# Recognizing a ferredoxin at its cysteine-flanked proline

A proline follows a cysteine in a loop of the target, a ferredoxin from candidate division MSBL1. Its ring offers a binder a compact nonpolar surface amid polar backbone.

Target sequence: MAEVSIDQDTCTGCGTCAALCGDVFEIGSAGKAQLVEEYQGDDPASGTVPDDIGCTQTGADSCPVNAITVE

Starting minibinder, 93 residues: SPKIIVVLRQPDGTLAAVPAIIDEDGRAVVPPEAVEAFRNNVAGTELAEEAERILEITVEVVEESGDRLDEAVADELRRRLAPFDGVTVELKQ

Structure prediction before any mutation:
């Protein structure tokens, strides 16, 4: 399990993370990146993702403003 | 696994980004889905023509590299993309 967090204030809403890893990331109604519902913790911007999803780090690294952390 | 991110900052402050990655076969690629996201971010703006030039150059340089995404590839992109305002190139390890 990987812990994923998204700084939505920093996020510009470009959608690149969702394009590379739509299994994990989506653009929410506010126009900001968030986790898909099944991986959300207490809020849409953080949660835990199974390690066998192979695109999580690639999606995160694609962020041009480095708003996504995978731990 | 190294990644290169080509970023276009538009006059209104919005960003369009297109990544290059190493695929499962070990080849440097610009994923088609990322190309489409880049296009969507510039659609309807005066930069749409320049954005297509930026994509074309990015794909060309990445394909020429074969299996590498390193500082040399990033520097070649910076040289080829220098005529375009607002473009930056990041190498991430």
């Amino acid at each position: 399990m990987a812990e994923v967090s998204i700084d939505q204030d920093t996020c510009t809403g470009c959608g690149t993370c969702a394009a590379l890893c739509g299994d994990v990331f989506e653009i929410g109604s506010a126009g900001k990146a968030q986790l898909v519902e099944e991986y959300q913790g207490d809020d849409p911007a953080s949660g835990t993702v199974p390690d066998d999803i192979g695109c999580t780090q690639t999606g995160a690294d694609s962020c041009p403003v480095n708003a996504i952390t995978v731990e | 696994s190294p990644k290169i991110i080509v970023v276009l900052r538009q006059p209104d402050g919005t960003l369009a980004a297109v990544p290059a990655i190493i695929d499962e076969d070990g080849r440097a690629v610009v994923p088609p889905e990322a190309v489409e996201a880049f296009r969507n971010n510039v659609a309807g703006t005066e930069l749409a023509e320049e954005a297509e030039r930026i994509l074309e150059i990015t794909v060309e340089v990445v394909e020429e590299s074969g299996d590498r995404l390193d500082e040399a590839v990033a520097d070649e992109l910076r040289r080829r993309l220098a005529p375009f305002d607002g473009v930056t190139v990041e190498l991430k390890q």

The structures and binding effects described here were all computed, not measured. The proline, target P64, initially lay against binder V7, L15 and A17. Each mutant was made from, and compared with, the working design, meaning the best binder up to that point.

## The T12 and D61 flanks

L15S/E33Y changed a strand leucine touching target T12 and P64 and a helix glutamate touching target A19. Its affinity was estimated to be far below that of the working design. No reliable complex emerged; lost nonpolar contact may have contributed, but the mutations were not separated.

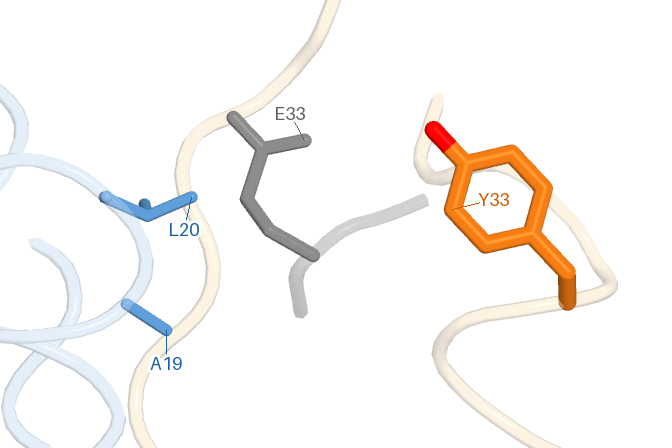
E33Y overlaid on the earlier pose near target A19 and L20, with the old side chain gray, the new one orange and target residues blue. In every panel, a dashed line is a polar contact in that particular model; only those that persist from model to model count as bonds in the text.

K3R/L15V altered the same leucine and a lysine that touched target T58 and formed a salt bridge with D61. The mutant showed much poorer predicted binding. Its placement was uncertain, although arginine kept the charge and valine the hydrophobicity.

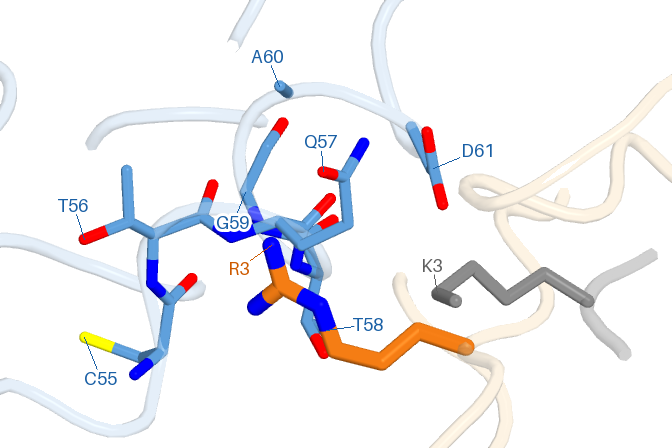
K3R overlaid on the earlier pose beside target C55 through D61.

L15M changed only the leucine against target T12 and P64. Relative to the working design, it probably bound far worse. With no dependable pose, the cause is an inference: leucine's branched shape may matter as well as its nonpolar character.

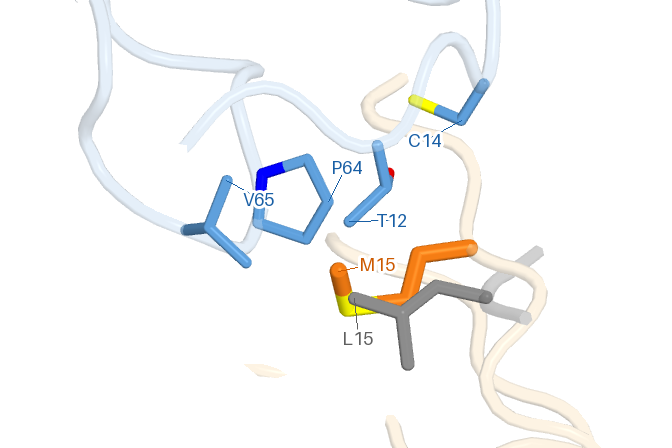
L15M overlaid on the earlier pose near target T12, C14, P64 and V65.

## The sheet opposite S62 and P64

I5L/E90Q replaced an isoleucine touching target S62 and a glutamate grazing P64. Predicted binding rose sharply, and this became the working design. L5 reached both target residues, while Q90 lay against P64 and hydrogen-bonded to its backbone. An amide can donate a hydrogen bond to a carbonyl, which a carboxylate cannot, though neither mutation was tested alone. Binder K3 also lost its contacts, as S1 and P2 engaged target D61 and T58 respectively.

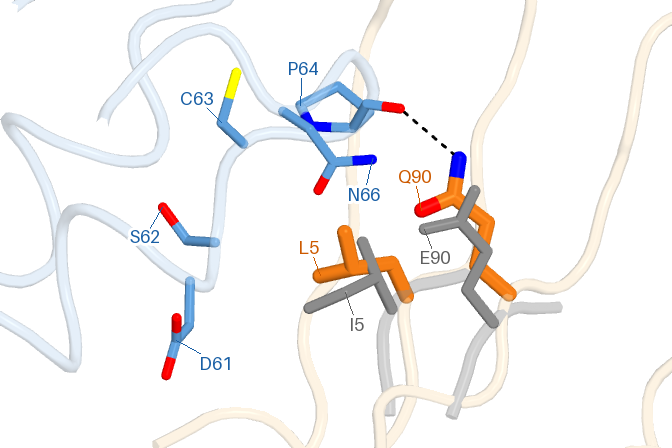
I5L/E90Q beside target D61 through P64 and N66.

P19A removed a strand proline resting on target T16 and L20. According to the model, it likely enhanced binding greatly, and it was carried forward. The alanine only brushed target L20 and S62, while binder K3 regained its contacts and salt bridge and S1 and P2 lost theirs. A smaller residue with a free backbone NH may have let the strand settle better.

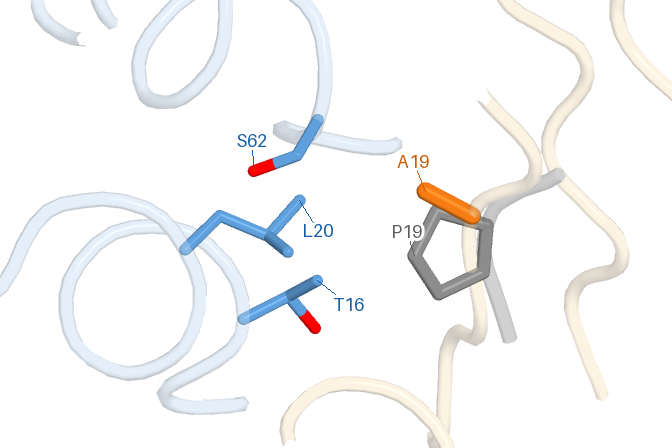
P19A near target T16, L20 and S62.

A19R replaced that binder alanine, lightly touching target L20 and S62. Its affinity was estimated to be much lower than the working design's. The complex became uncertain, perhaps because a long, charged side chain had no room there.

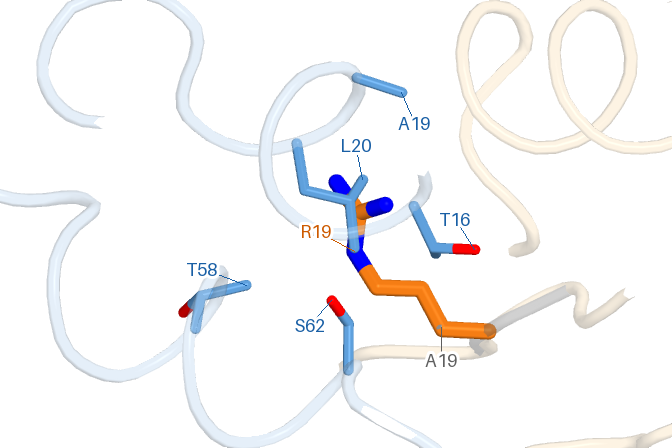
A19R overlaid on the earlier pose near target T16, A19, L20, T58 and S62.

A17G changed an alanine that touched target P64 and by now hydrogen-bonded to T16 through its own backbone. The mutant showed far weaker computed binding. No trustworthy pose was found; glycine removes the methyl group and may also loosen the strand.

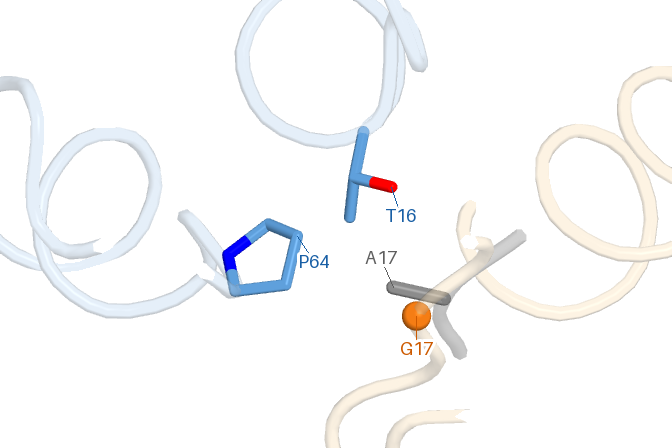
A17G beside target T16 and P64.

V7M lengthened another side chain touching target P64. Against the working design, it probably bound far worse. Its docking was unresolved, and a flexible methionine may suit this spot less than compact, strand-favoring valine.

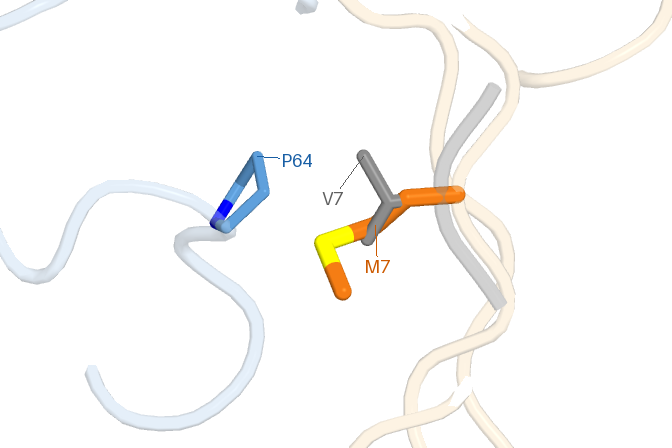
V7M beside target P64.

## The polar rim

N41P replaced a helix asparagine that touched target C14 and hydrogen-bonded to its backbone. Predicted binding fell steeply. The binder could not be placed reliably; proline cannot donate a hydrogen bond and may also have distorted the helix.

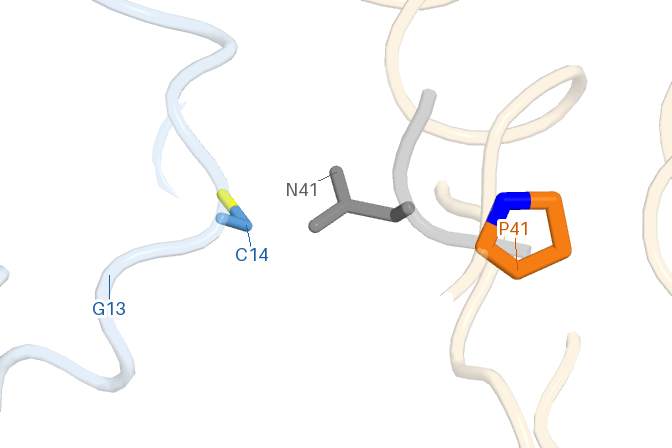
N41P overlaid on the earlier pose near target G13 and C14.

K3H/K92L changed the lysine paired with target D61 and another that hydrogen-bonded to target N66 and the backbone of D61 and C63. The model suggested greatly diminished binding. No clear pose remained. Leucine's side chain cannot make those hydrogen bonds, but its share of the loss is unknown.

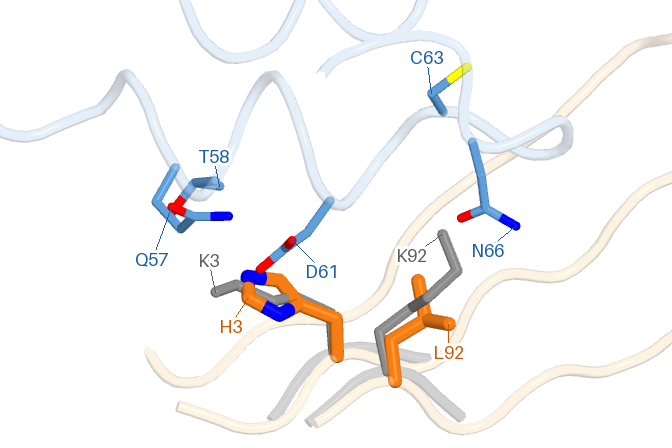
K3H/K92L overlaid on the earlier pose near target Q57, T58, D61, C63 and N66.

L5D/E33D put aspartates at positions touching target S62 and P64, and target A19, respectively. Estimated affinity was far below the working design's. The binder docked differently: D5 met target E26 and I27, hydrogen-bonding to the latter's backbone, and D33 met target A30. Burying a charge against the proline may have disfavored the original arrangement.

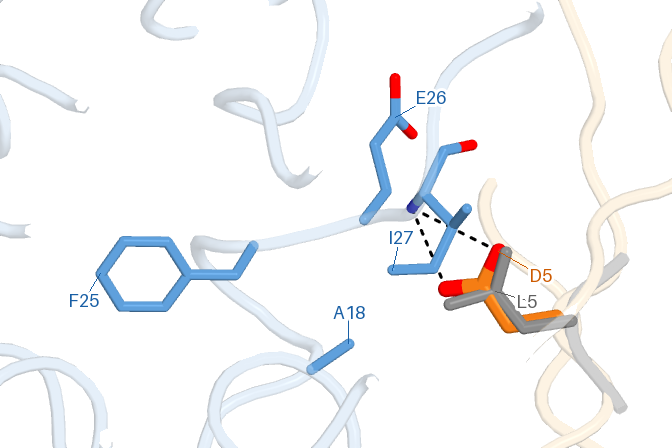
L5D near target A18, F25, E26 and I27, with the old binder overlaid on the new pose.

## The surface from C14 to T58

A17I/E33N changed the alanine contacting target T16 and P64 and the glutamate against target A19. The mutant showed much poorer predicted binding. I17 touched target C14 and P64 but lost the backbone hydrogen bond to T16, while N33 bonded to the backbone of target A19. Isoleucine's bulk may have displaced the strand.

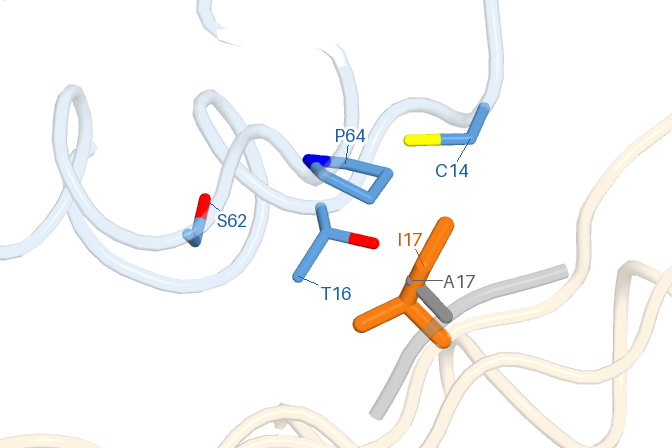
A17I among target C14, T16, S62 and P64.

K3F/Q90F replaced the lysine at target T58 and D61 and the glutamine bonded to the P64 backbone. Relative to the working design, it probably bound much worse. Its position was poorly defined; either ring could have crowded the interface, and F90 could not preserve the hydrogen bond.

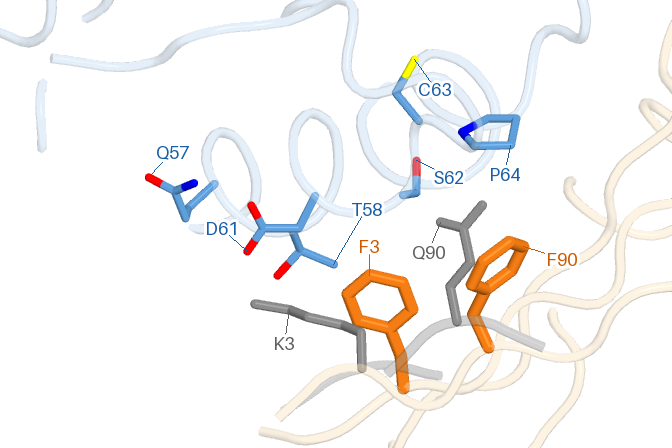
K3F/Q90F near target Q57, T58 and D61 through P64.

K3R/L15A changed the same lysine and the leucine spanning target T12 and P64. Computed binding dropped heavily. No credible complex resulted, as with every replacement of L15, so arginine's own effect remained unknown.

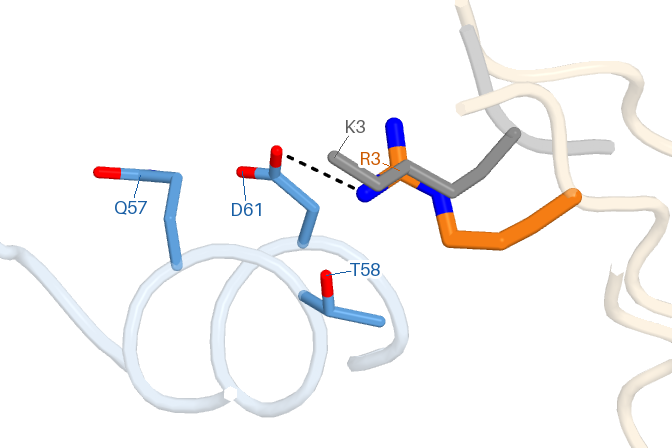
K3R near target Q57, T58 and D61.

K3Y altered only the lysine against target T58 and D61. From the model, it likely weakened binding greatly. The binder adopted another pose, with Y3 against target A18, E26 and I27, suggesting that the original site accommodated an aromatic ring poorly.

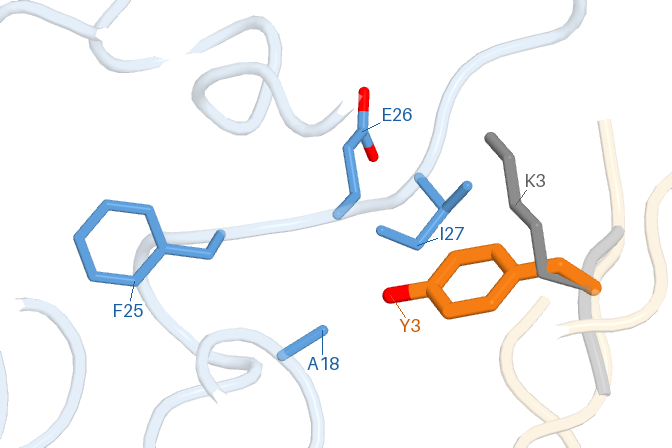
K3Y near target A18, F25, E26 and I27, with the old binder overlaid on the new pose.

V7M/A17V enlarged two residues touching target P64, the second also bonded to T16. Its affinity was estimated to be far lower than the working design's. Those contacts survived and V17 added target C14, but binder L15 lost target T12 and Q90 lost P64. Extra bulk around the proline may have pushed these neighbors away.

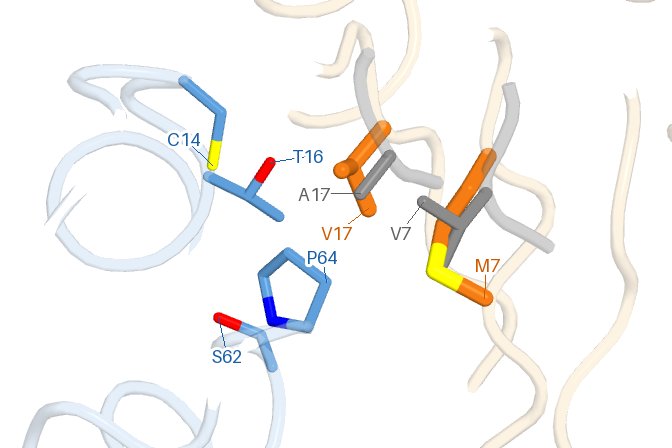
V7M/A17V around target C14, T16, S62 and P64.

## The target's helical faces and adjoining loops

A19R/A37K replaced two binder alanines, the first skimming target L20 and S62, the second target G15 and A19. The mutant showed much weaker modelled binding. Its pose was indeterminate, as with A19R alone, so little could be learned about A37K.

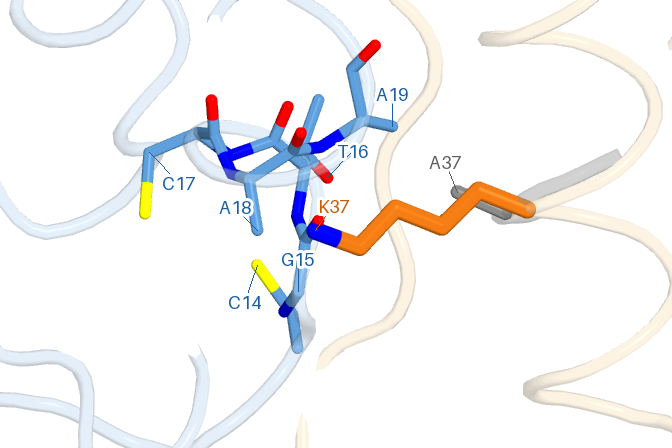
A37K overlaid on the earlier pose beside target C14 through A19.

P31N/N41M changed a loop proline touching target L20 and the asparagine bonded to the C14 backbone. Compared with the working design, it probably bound far worse. No convincing placement emerged; losing the asparagine's hydrogen bond would fit both mutations tried there, though P31N may have contributed.

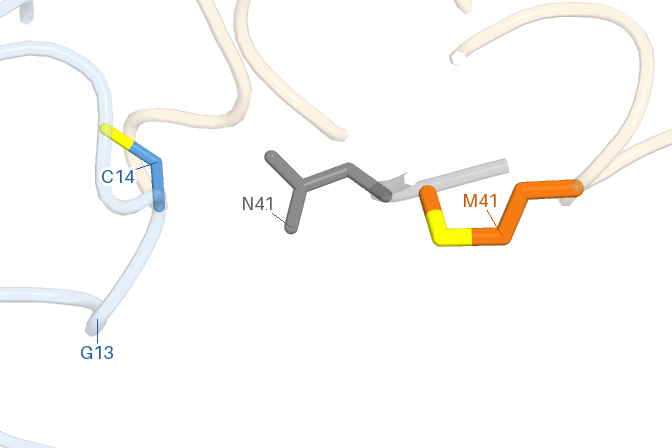
N41M overlaid on the earlier pose near target G13 and C14.

K3I/L5I replaced the lysine at target T58 and D61 and the leucine at S62 and P64. Predicted binding went up, and this became the working design. Both isoleucines kept those neighbors, although the salt bridge disappeared. Their beta-branched side chains may have steadied the strand, but neither can be credited alone.

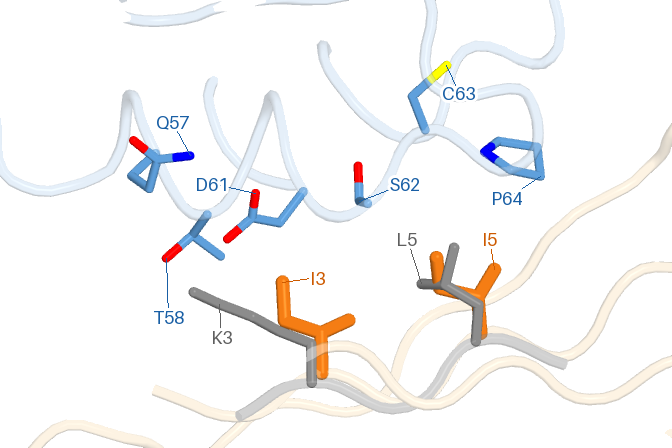
K3I/L5I beside target Q57, T58 and D61 through P64.

## What the site favors

The best design overall carried K3I, P19A and E90Q, with position 5 back at isoleucine. Its modelled interface was confident, and it was predicted to bind far better than the starting design.

Final sequence: SPIIIVVLRQPDGTLAAVAAIIDEDGRAVVPPEAVEAFRNNVAGTELAEEAERILEITVEVVEESGDRLDEAVADELRRRLAPFDGVTVQLKQ

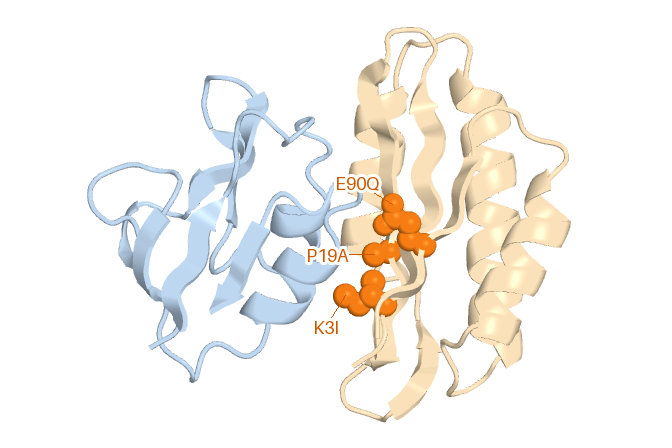
The final complex, with the target pale blue, the binder pale orange and side chains differing from the start as orange spheres.

The predictions favored a close-fitting nonpolar surface around target P64: isoleucine or leucine at binder position 5, valine at 7, leucine at 15 and alanine at 17. Alanine also suited position 19. Isoleucine served at position 3 against target T58 and D61, so the salt bridge appeared dispensable.

Around that core, the favored design offered hydrogen-bond donors to the target's backbone: N41 to C14, Q90 to P64, and K92 to D61 and C63, with a further bond to N66. Binder P31 and E33 covered target L20 and A19. The predictions argued against extra bulk at binder positions 7, 17 and 19, glycine at 17, aromatic rings at 3 and replacing L15. Less directly, they disfavored charge at position 5 and loss of the rim's donors.